Biochemist: The target is a Roadblock/LAMTOR2 domain-containing protein from the Asgard group.

Target sequence: MSSHLDPAKEKELVELLMGLTNYADLDAIAVVSKQGVKLAYFATEDSEADPDLMAAVSAALLMTGDMAASKLELSDLYEVVVRGKDGFVVLSHAGEFLLMGSAKDLTSMGLAVTQMRKYAKEVGELLGQ

Starting minibinder sequence: NRKLPKISEKKFKKRVEKGREVLKELYGIDDFEVLAVDDNGIVVLYARFKDDDGDDYAVFVVVISDDDDDDDDDDDDDYIVIIFTFKLN

Predicted structure:
């Protein structure tokens, strides 16, 4: 599956995601279209994350949240956090795209959520022209 | 509704407490309400959050437990907490 980005923008995006991973102690990060297409992905060496699975999960979470918003007459979905027993997933809007991060350690979840919001703005600006 | 869940009061309180902990951690919120509990004991909490810029959010917390274990040994349940946040206009 080819990227919707030119190679130079894809490289800039990956470097931005690496910065987020270093600061927020995440295991894996993906930028995904709202249709579930992966635009960029970064994971630590020990991560078991699957980029295609991350993209599919993010699309499913978005669909669920959008359906709930529509049925409950709420505004747009802003953020989804899934907290499991031993890890978490955060999904944030990045303009017309989605930024998804995950980790297998709950210790930094609050920091990660906060940093995802900041980086999602930067990702959206990079991709939105 | 009238067919409220069959889970024990202990399990209900524990799931509400898990949702409360997440609301506190992520949003600093102590005020919330229990919107729903289904027949499987899924608990939904609702809260409002206003950020430093004055933007308002509706926050829904869904607490899900792995209840395939019917014995009385449930001191530390496995659970998933899903939070959906919507920015209000």
């Amino acid at each position: 599956m080819s990227s919707h980005l030119d190679p130079a923008k894809e490289k800039e995006l990956v470097e931005l995601l690496m910065g987020l991973t270093n600061y927020a102690d995440l295991d894996a990060i993906a930028v995904v279209s709202k249709q579930g297409v992966k635009l960029a992905y970064f994971a630590t060496e020990d991560s078991e994350a699957d980029p295609d699975l991350m993209a599919a999960v993010s699309a499913a979470l978005l669909m669920t949240g959008d359906m709930a918003a529509s049925k409950l007459e709420l505004s747009d979905l802003y953020e989804v956090v899934v907290r499991g027993k031993d890890g978490f997933v955060v999904l944030s809007h990045a303009g017309e795209f989605l930024l998804m991060g995950s980790a297998k350690d709950l210790t930094s979840m609050g920091l990660a959520v906060t940093q995802m919001r900041k980086y999602a703005k930067e990702v959206g600006e990079l991709l939105g022209q | 509704n009238r067919k409220l869940p069959k889970i024990s009061e202990k399990k209900f309180k524990k799931r509400v407490e898990k949702g409360r902990e997440v609301l506190k951690e992520l949003y600093g919120i102590d005020d919330f309400e229990v919107l729903a509990v289904d027949d499987n004991g899924i608990v939904v909490l609702y809260a409002r959050f206003k950020d430093d810029d004055g933007d308002d959010y509706a926050v829904f917390v869904v607490v899900i437990s792995d209840d395939d274990d019917d014995d009385d040994d449930d001191d530390d349940d496995d659970y998933i907490v899903i939070i959906f946040t919507f920015k209000l206009n």

Structural biologist: Every structure and every effect on binding here is a computer prediction, not a measurement.

Biochemist: Does V81I/I83P, in the binder's fourth strand, hurt or help binding?

Structural biologist: It is predicted to hurt badly, leaving no reliable bound structure. Originally, binder V81 and I83 form backbone hydrogen bonds with target R83 and V81, respectively. Proline lacks the amide hydrogen for such pairing, making it the likelier culprit, though neither mutation is tested alone.

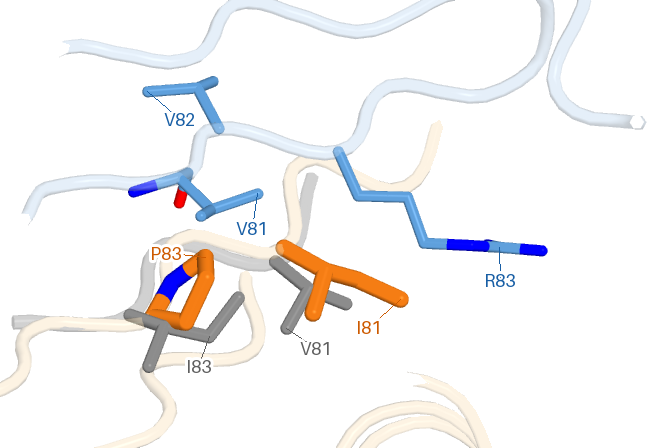
V81I/I83P overlaid on the starting pose near target V81, V82 and R83, with old side chains gray, new ones orange and target residues blue. In every panel, a dashed line is a polar contact in that particular model; the discussion ignores those that don't recur across predictions.

Biochemist: Is E25L/D69A likely to gain or lose affinity?

Structural biologist: Likely neither, so the starting design remains the current lead. In the binder's first helix, E25 grazes target L106, M109 and G110, and leucine settles against G110 without evident benefit. Binder loop position 69 has no lasting contact either way.

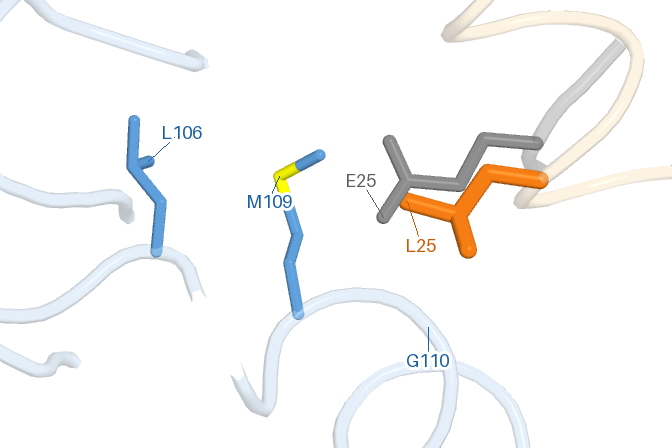
E25L beside target L106, M109 and G110.

Biochemist: Does E21K/D78N weaken or strengthen binding?

Structural biologist: Neither; predicted binding is steady, and the lead stays. Binder helix position 21 remains out of contact. The binder's loop residue D78 forms a salt bridge with target K85, which neutral asparagine only brushes, so that charge pair appears dispensable.

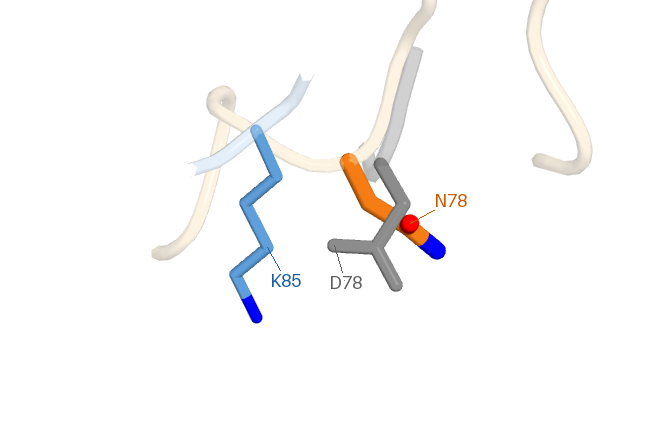
D78N beside target K85.

Biochemist: Would E25D/F86L hurt or help?

Structural biologist: It hurts, by the prediction, and is dropped. The shorter aspartate loses its light touch on the target. In the binder's fourth strand, leucine still meets target A69, L74 and L77, as F86 does, but binder L26, F60 and F84 each lose some packing. The ring may fill this hydrophobic patch better, although E25D could contribute.

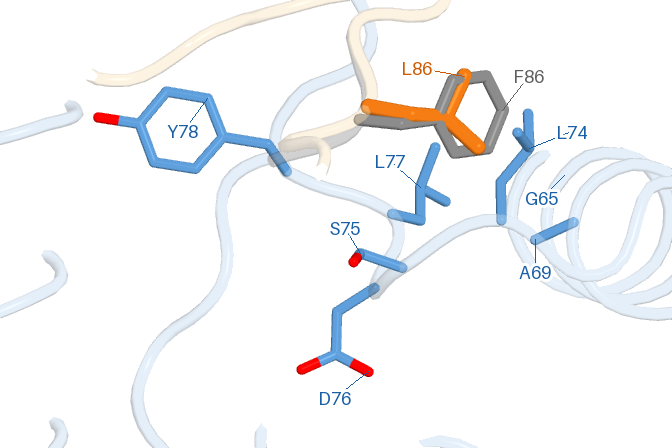
F86L among target A69, L74 and L77.

Biochemist: Should Y57D/I80E gain or lose affinity?

Structural biologist: It is likely to lose affinity, so it is set aside. In the binder's third strand, Y57 lies against target Y78, a contact aspartate gives up. In the fourth, I80 skims target V82, R83 and G84, while glutamate rests on G84. Binder L26 and F84 also lose some packing. Removing the aromatic contact is one plausible cause.

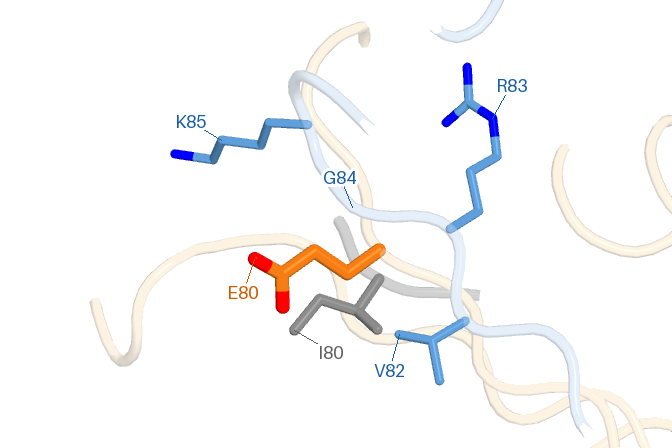
I80E near target V82, R83, G84 and K85.

Biochemist: Is binding weaker or stronger with I83V/N89Q?

Structural biologist: Stronger, as modelled, and this candidate becomes the current lead. Valine, which suits strands, keeps the backbone bond to target V81 but sheds isoleucine's packing there. At the binder's tail, a glancing contact with target S75 becomes a hydrogen bond from Q89's backbone. Binder E25 now nestles against target M109 and G110, bonding to the latter's backbone, while binder F84 loses target L77. The binder may seat differently, but neither mutation can claim sole credit.

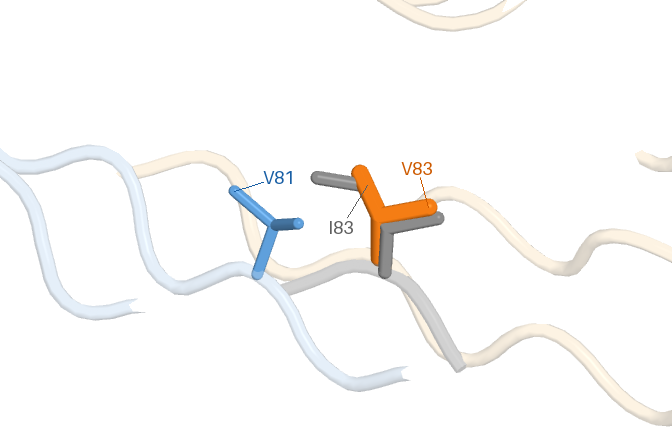
I83V beside target V81.

Biochemist: Does G28D/F86Y hurt or help the current lead?

Structural biologist: Neither is predicted, so neither mutation is kept. Binder loop position 28 stays clear of the target. Tyrosine retains phenylalanine's packing on target A69, L74 and L77, and adds packing and a hydrogen bond to the backbone of target G65. The hydroxyl seems to fit, without a net gain here.

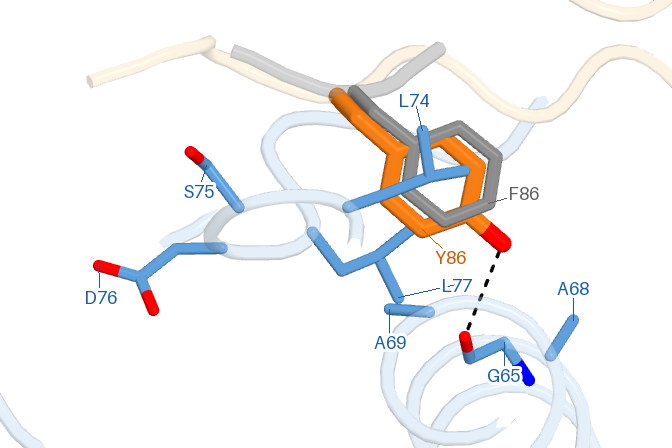
F86Y among target G65, A69, L74 and L77.

Biochemist: Would you expect Y79D/F86I to gain or lose affinity?

Structural biologist: I expect a loss, and the lead stands. Early in the binder's fourth strand, either residue at 79 only brushes target R83, G84 and K85. Isoleucine at 86 surrenders the ring's packing, merely grazing target L77 and Y78. As with leucine, this suggests the patch prefers an aromatic ring, though both candidates carry another mutation.

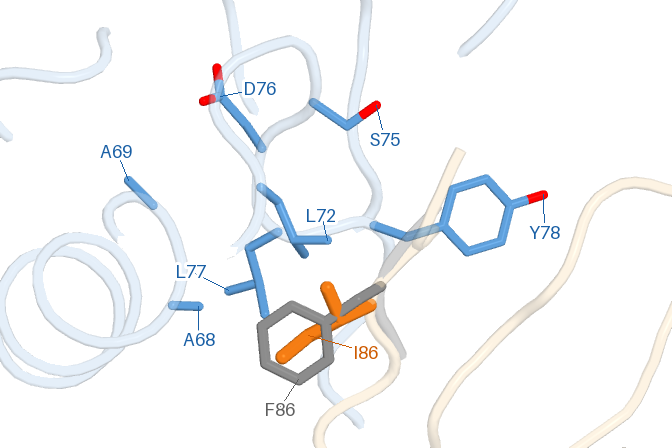
F86I near target A69, L77 and Y78.

Biochemist: Does V83W/K87M, both in the fourth strand, weaken or strengthen binding?

Structural biologist: It weakens predicted binding greatly and is discarded. Tryptophan keeps valine's backbone bond and adds contacts with target V81, R83 and M109, but binder E25 loses its hold on target M109 and G110. Methionine keeps lysine's backbone pairing with target D76 and touches target Y78, but loses the bond to target S75. I suspect the bulky tryptophan displaces the binder's helix.

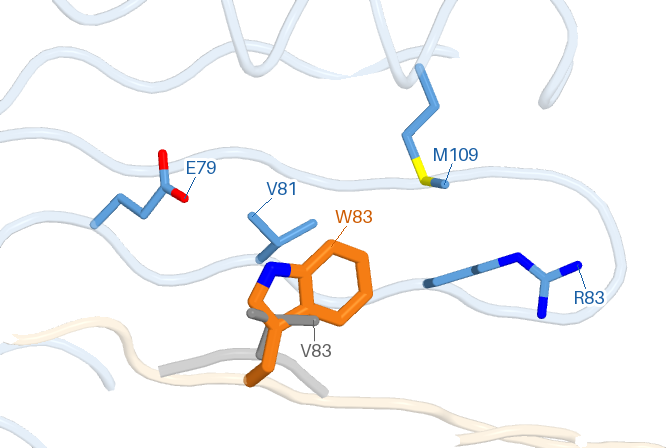
V83W among target E79, V81, R83 and M109.

Biochemist: Is V81M/I82D going to hurt or help?

Structural biologist: It hurts severely in the prediction, with no dependable complex, so the lead is unchanged. There, binder V81 pairs with target R83 and binder I82 packs against target V82. Burying aspartate against valine would be costly, and both substitutions remove the beta-branching that favors strands.

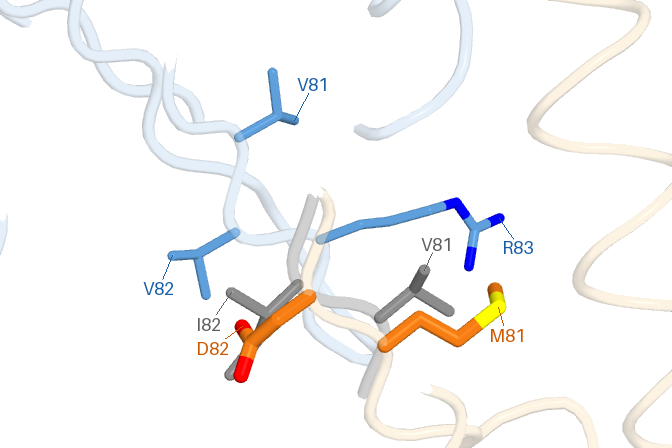
V81M/I82D overlaid on the lead's pose near target V81, V82 and R83.

Biochemist: Is affinity likely to rise or fall with L26D/D78Q?

Structural biologist: Likely to fall sharply; the binder finds no convincing placement, and we keep the lead. Its helix residue L26 sits against target V81 and V113, with a backbone bond to target R117, whereas its D78 now only skims target K85. Since D78N is tolerated, putting charge on that hydrophobic surface is the likelier problem.

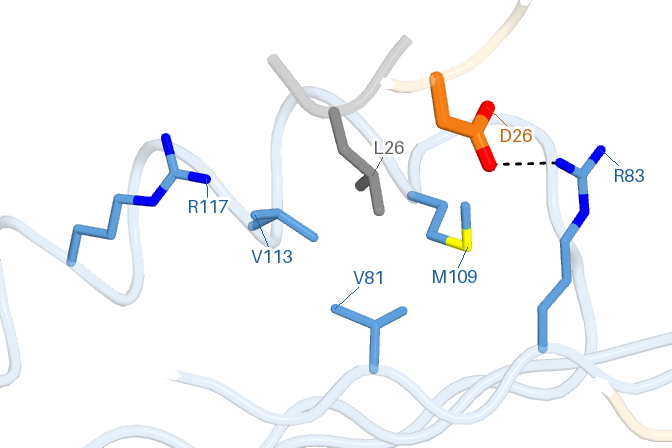
L26D near target V81, M109, V113 and R117.

Biochemist: Does L26R/Y27F weaken or strengthen the interaction?

Structural biologist: It is computed to weaken it greatly, again without a trustworthy complex, and is dropped. Arginine puts the opposite charge in place of leucine's hydrophobic contact. Neighboring binder Y27 leans on target R117 and hydrogen-bonds to target E79, a bond phenylalanine's side chain cannot make. Either change could matter, though position 26 seems to dislike both charges.

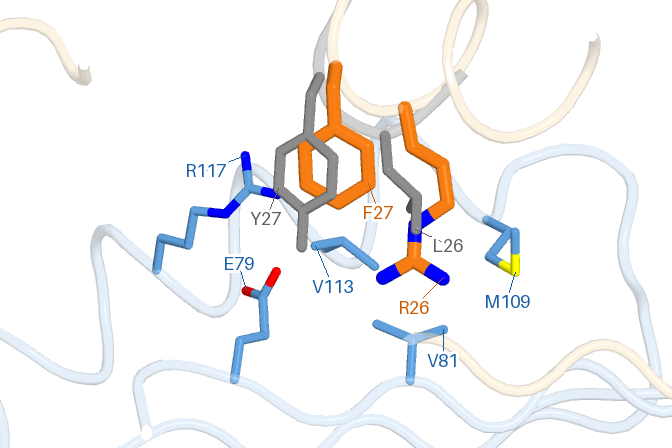
L26R/Y27F overlaid on the lead's pose near target E79, V81, V113 and R117.

Biochemist: Say whether E17K/Y57F hurts or helps.

Structural biologist: Neither, according to the prediction, so the lead holds. Binder helix position 17 makes no stable contact with either charge. Phenylalanine lies against target Y78 just as tyrosine does, suggesting that the hydroxyl is unnecessary.

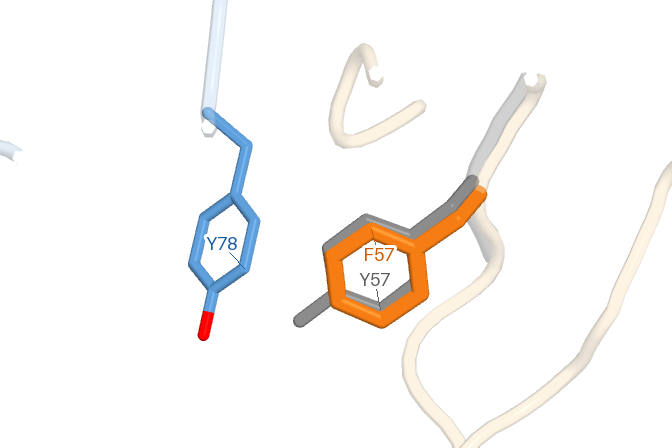
Y57F beside target Y78.

Biochemist: Is Y27R/F60H likely to gain or lose affinity?

Structural biologist: Affinity probably holds, and the lead stays. Arginine turns the hydrogen bond with target E79 into a salt bridge, but rests against the like-charged target R117. In the binder's third strand, histidine gives up F60's contact with target L74, and binder Q89 loses its bond to target S75. These effects may cancel, or each may be small.

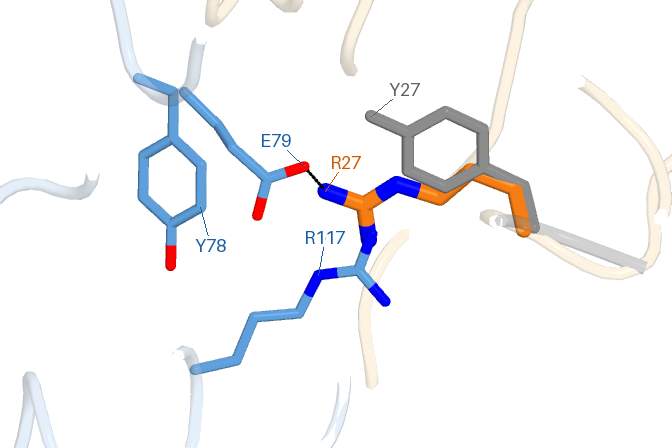
Y27R near target Y78, E79 and R117.

Biochemist: Does F60L/F86Y weaken or strengthen binding?

Structural biologist: It strengthens predicted binding and becomes the current lead. Binder L60 reaches target L72 as well as L74, where phenylalanine meets only L74. Binder Y86 again bonds to target G65's backbone, extending the ring's packing to G65 and D76. Binder F84 regains target L77, though Q89's bond disappears. F86Y brings no gain alongside G28D, so leucine, or the combination, may be responsible.

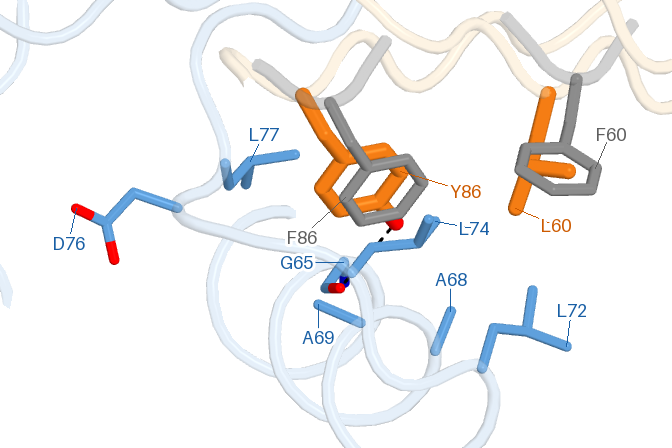
F60L/F86Y among target G65, A69, L72, L74 and L77.

Biochemist: Would I80D/V81Y hurt or help?

Structural biologist: It is predicted to hurt badly and is discarded. Unlike the lightly touching isoleucine, aspartate packs on target G84 and bonds to target K85's backbone. Tyrosine keeps valine's backbone bond to target R83 and adds packing there. However, binder E25 loses target M109, binder L26 loses target V81, and binder D78 loses its salt bridge with target K85. The larger side chain may push the helix away, though the aspartate could share the blame.

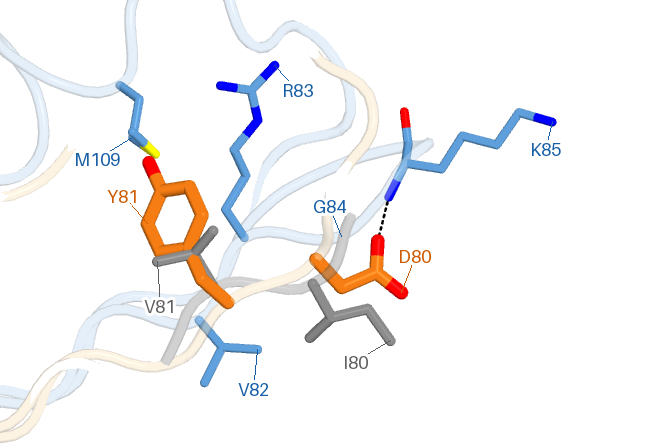
I80D/V81Y near target V82, R83, G84, K85 and M109.

Biochemist: Which design is best overall?

Structural biologist: The one carrying F60L/I83V/F86Y/N89Q, whose predicted binding is far better than the start's, with a confidently modelled interface.

Final sequence: NRKLPKISEKKFKKRVEKGREVLKELYGIDDFEVLAVDDNGIVVLYARFKDDDGDDYAVLVVVISDDDDDDDDDDDDDYIVIVFTYKLQ

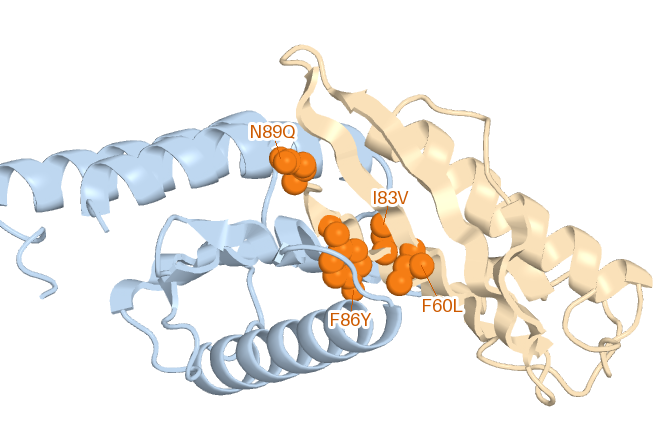
The final complex, with the target pale blue, the binder pale orange and side chains differing from the start as orange spheres.

Biochemist: What does this target want from a binder?

Structural biologist: The predictions favor a strand whose backbone, at binder positions 81, 83, 85 and 87, pairs along the target's stretch from D76 to R83. They favor compact, beta-branched residues at binder 81 and 83, a hydrophobic 82 against target V82, and aromatic rings at binder 84 and 86 covering the surface around target G65 and L77.

Around that strand, the best design places L26 on target V81 and V113, L60 on target L72 and L74, and a ring at 57 on target Y78. Binder position 27 accepts tyrosine or arginine as a partner for target E79.

Because mutations come in pairs, individual preferences remain inferences. Still, the predictions argue against proline in the pairing strand, bulk at binder 81 or 83, charge at 26 or 82, acidic residues at 57 or 80, and aliphatic replacements at 86. New contacts seem worthwhile only when the existing strand pairing and helix packing survive.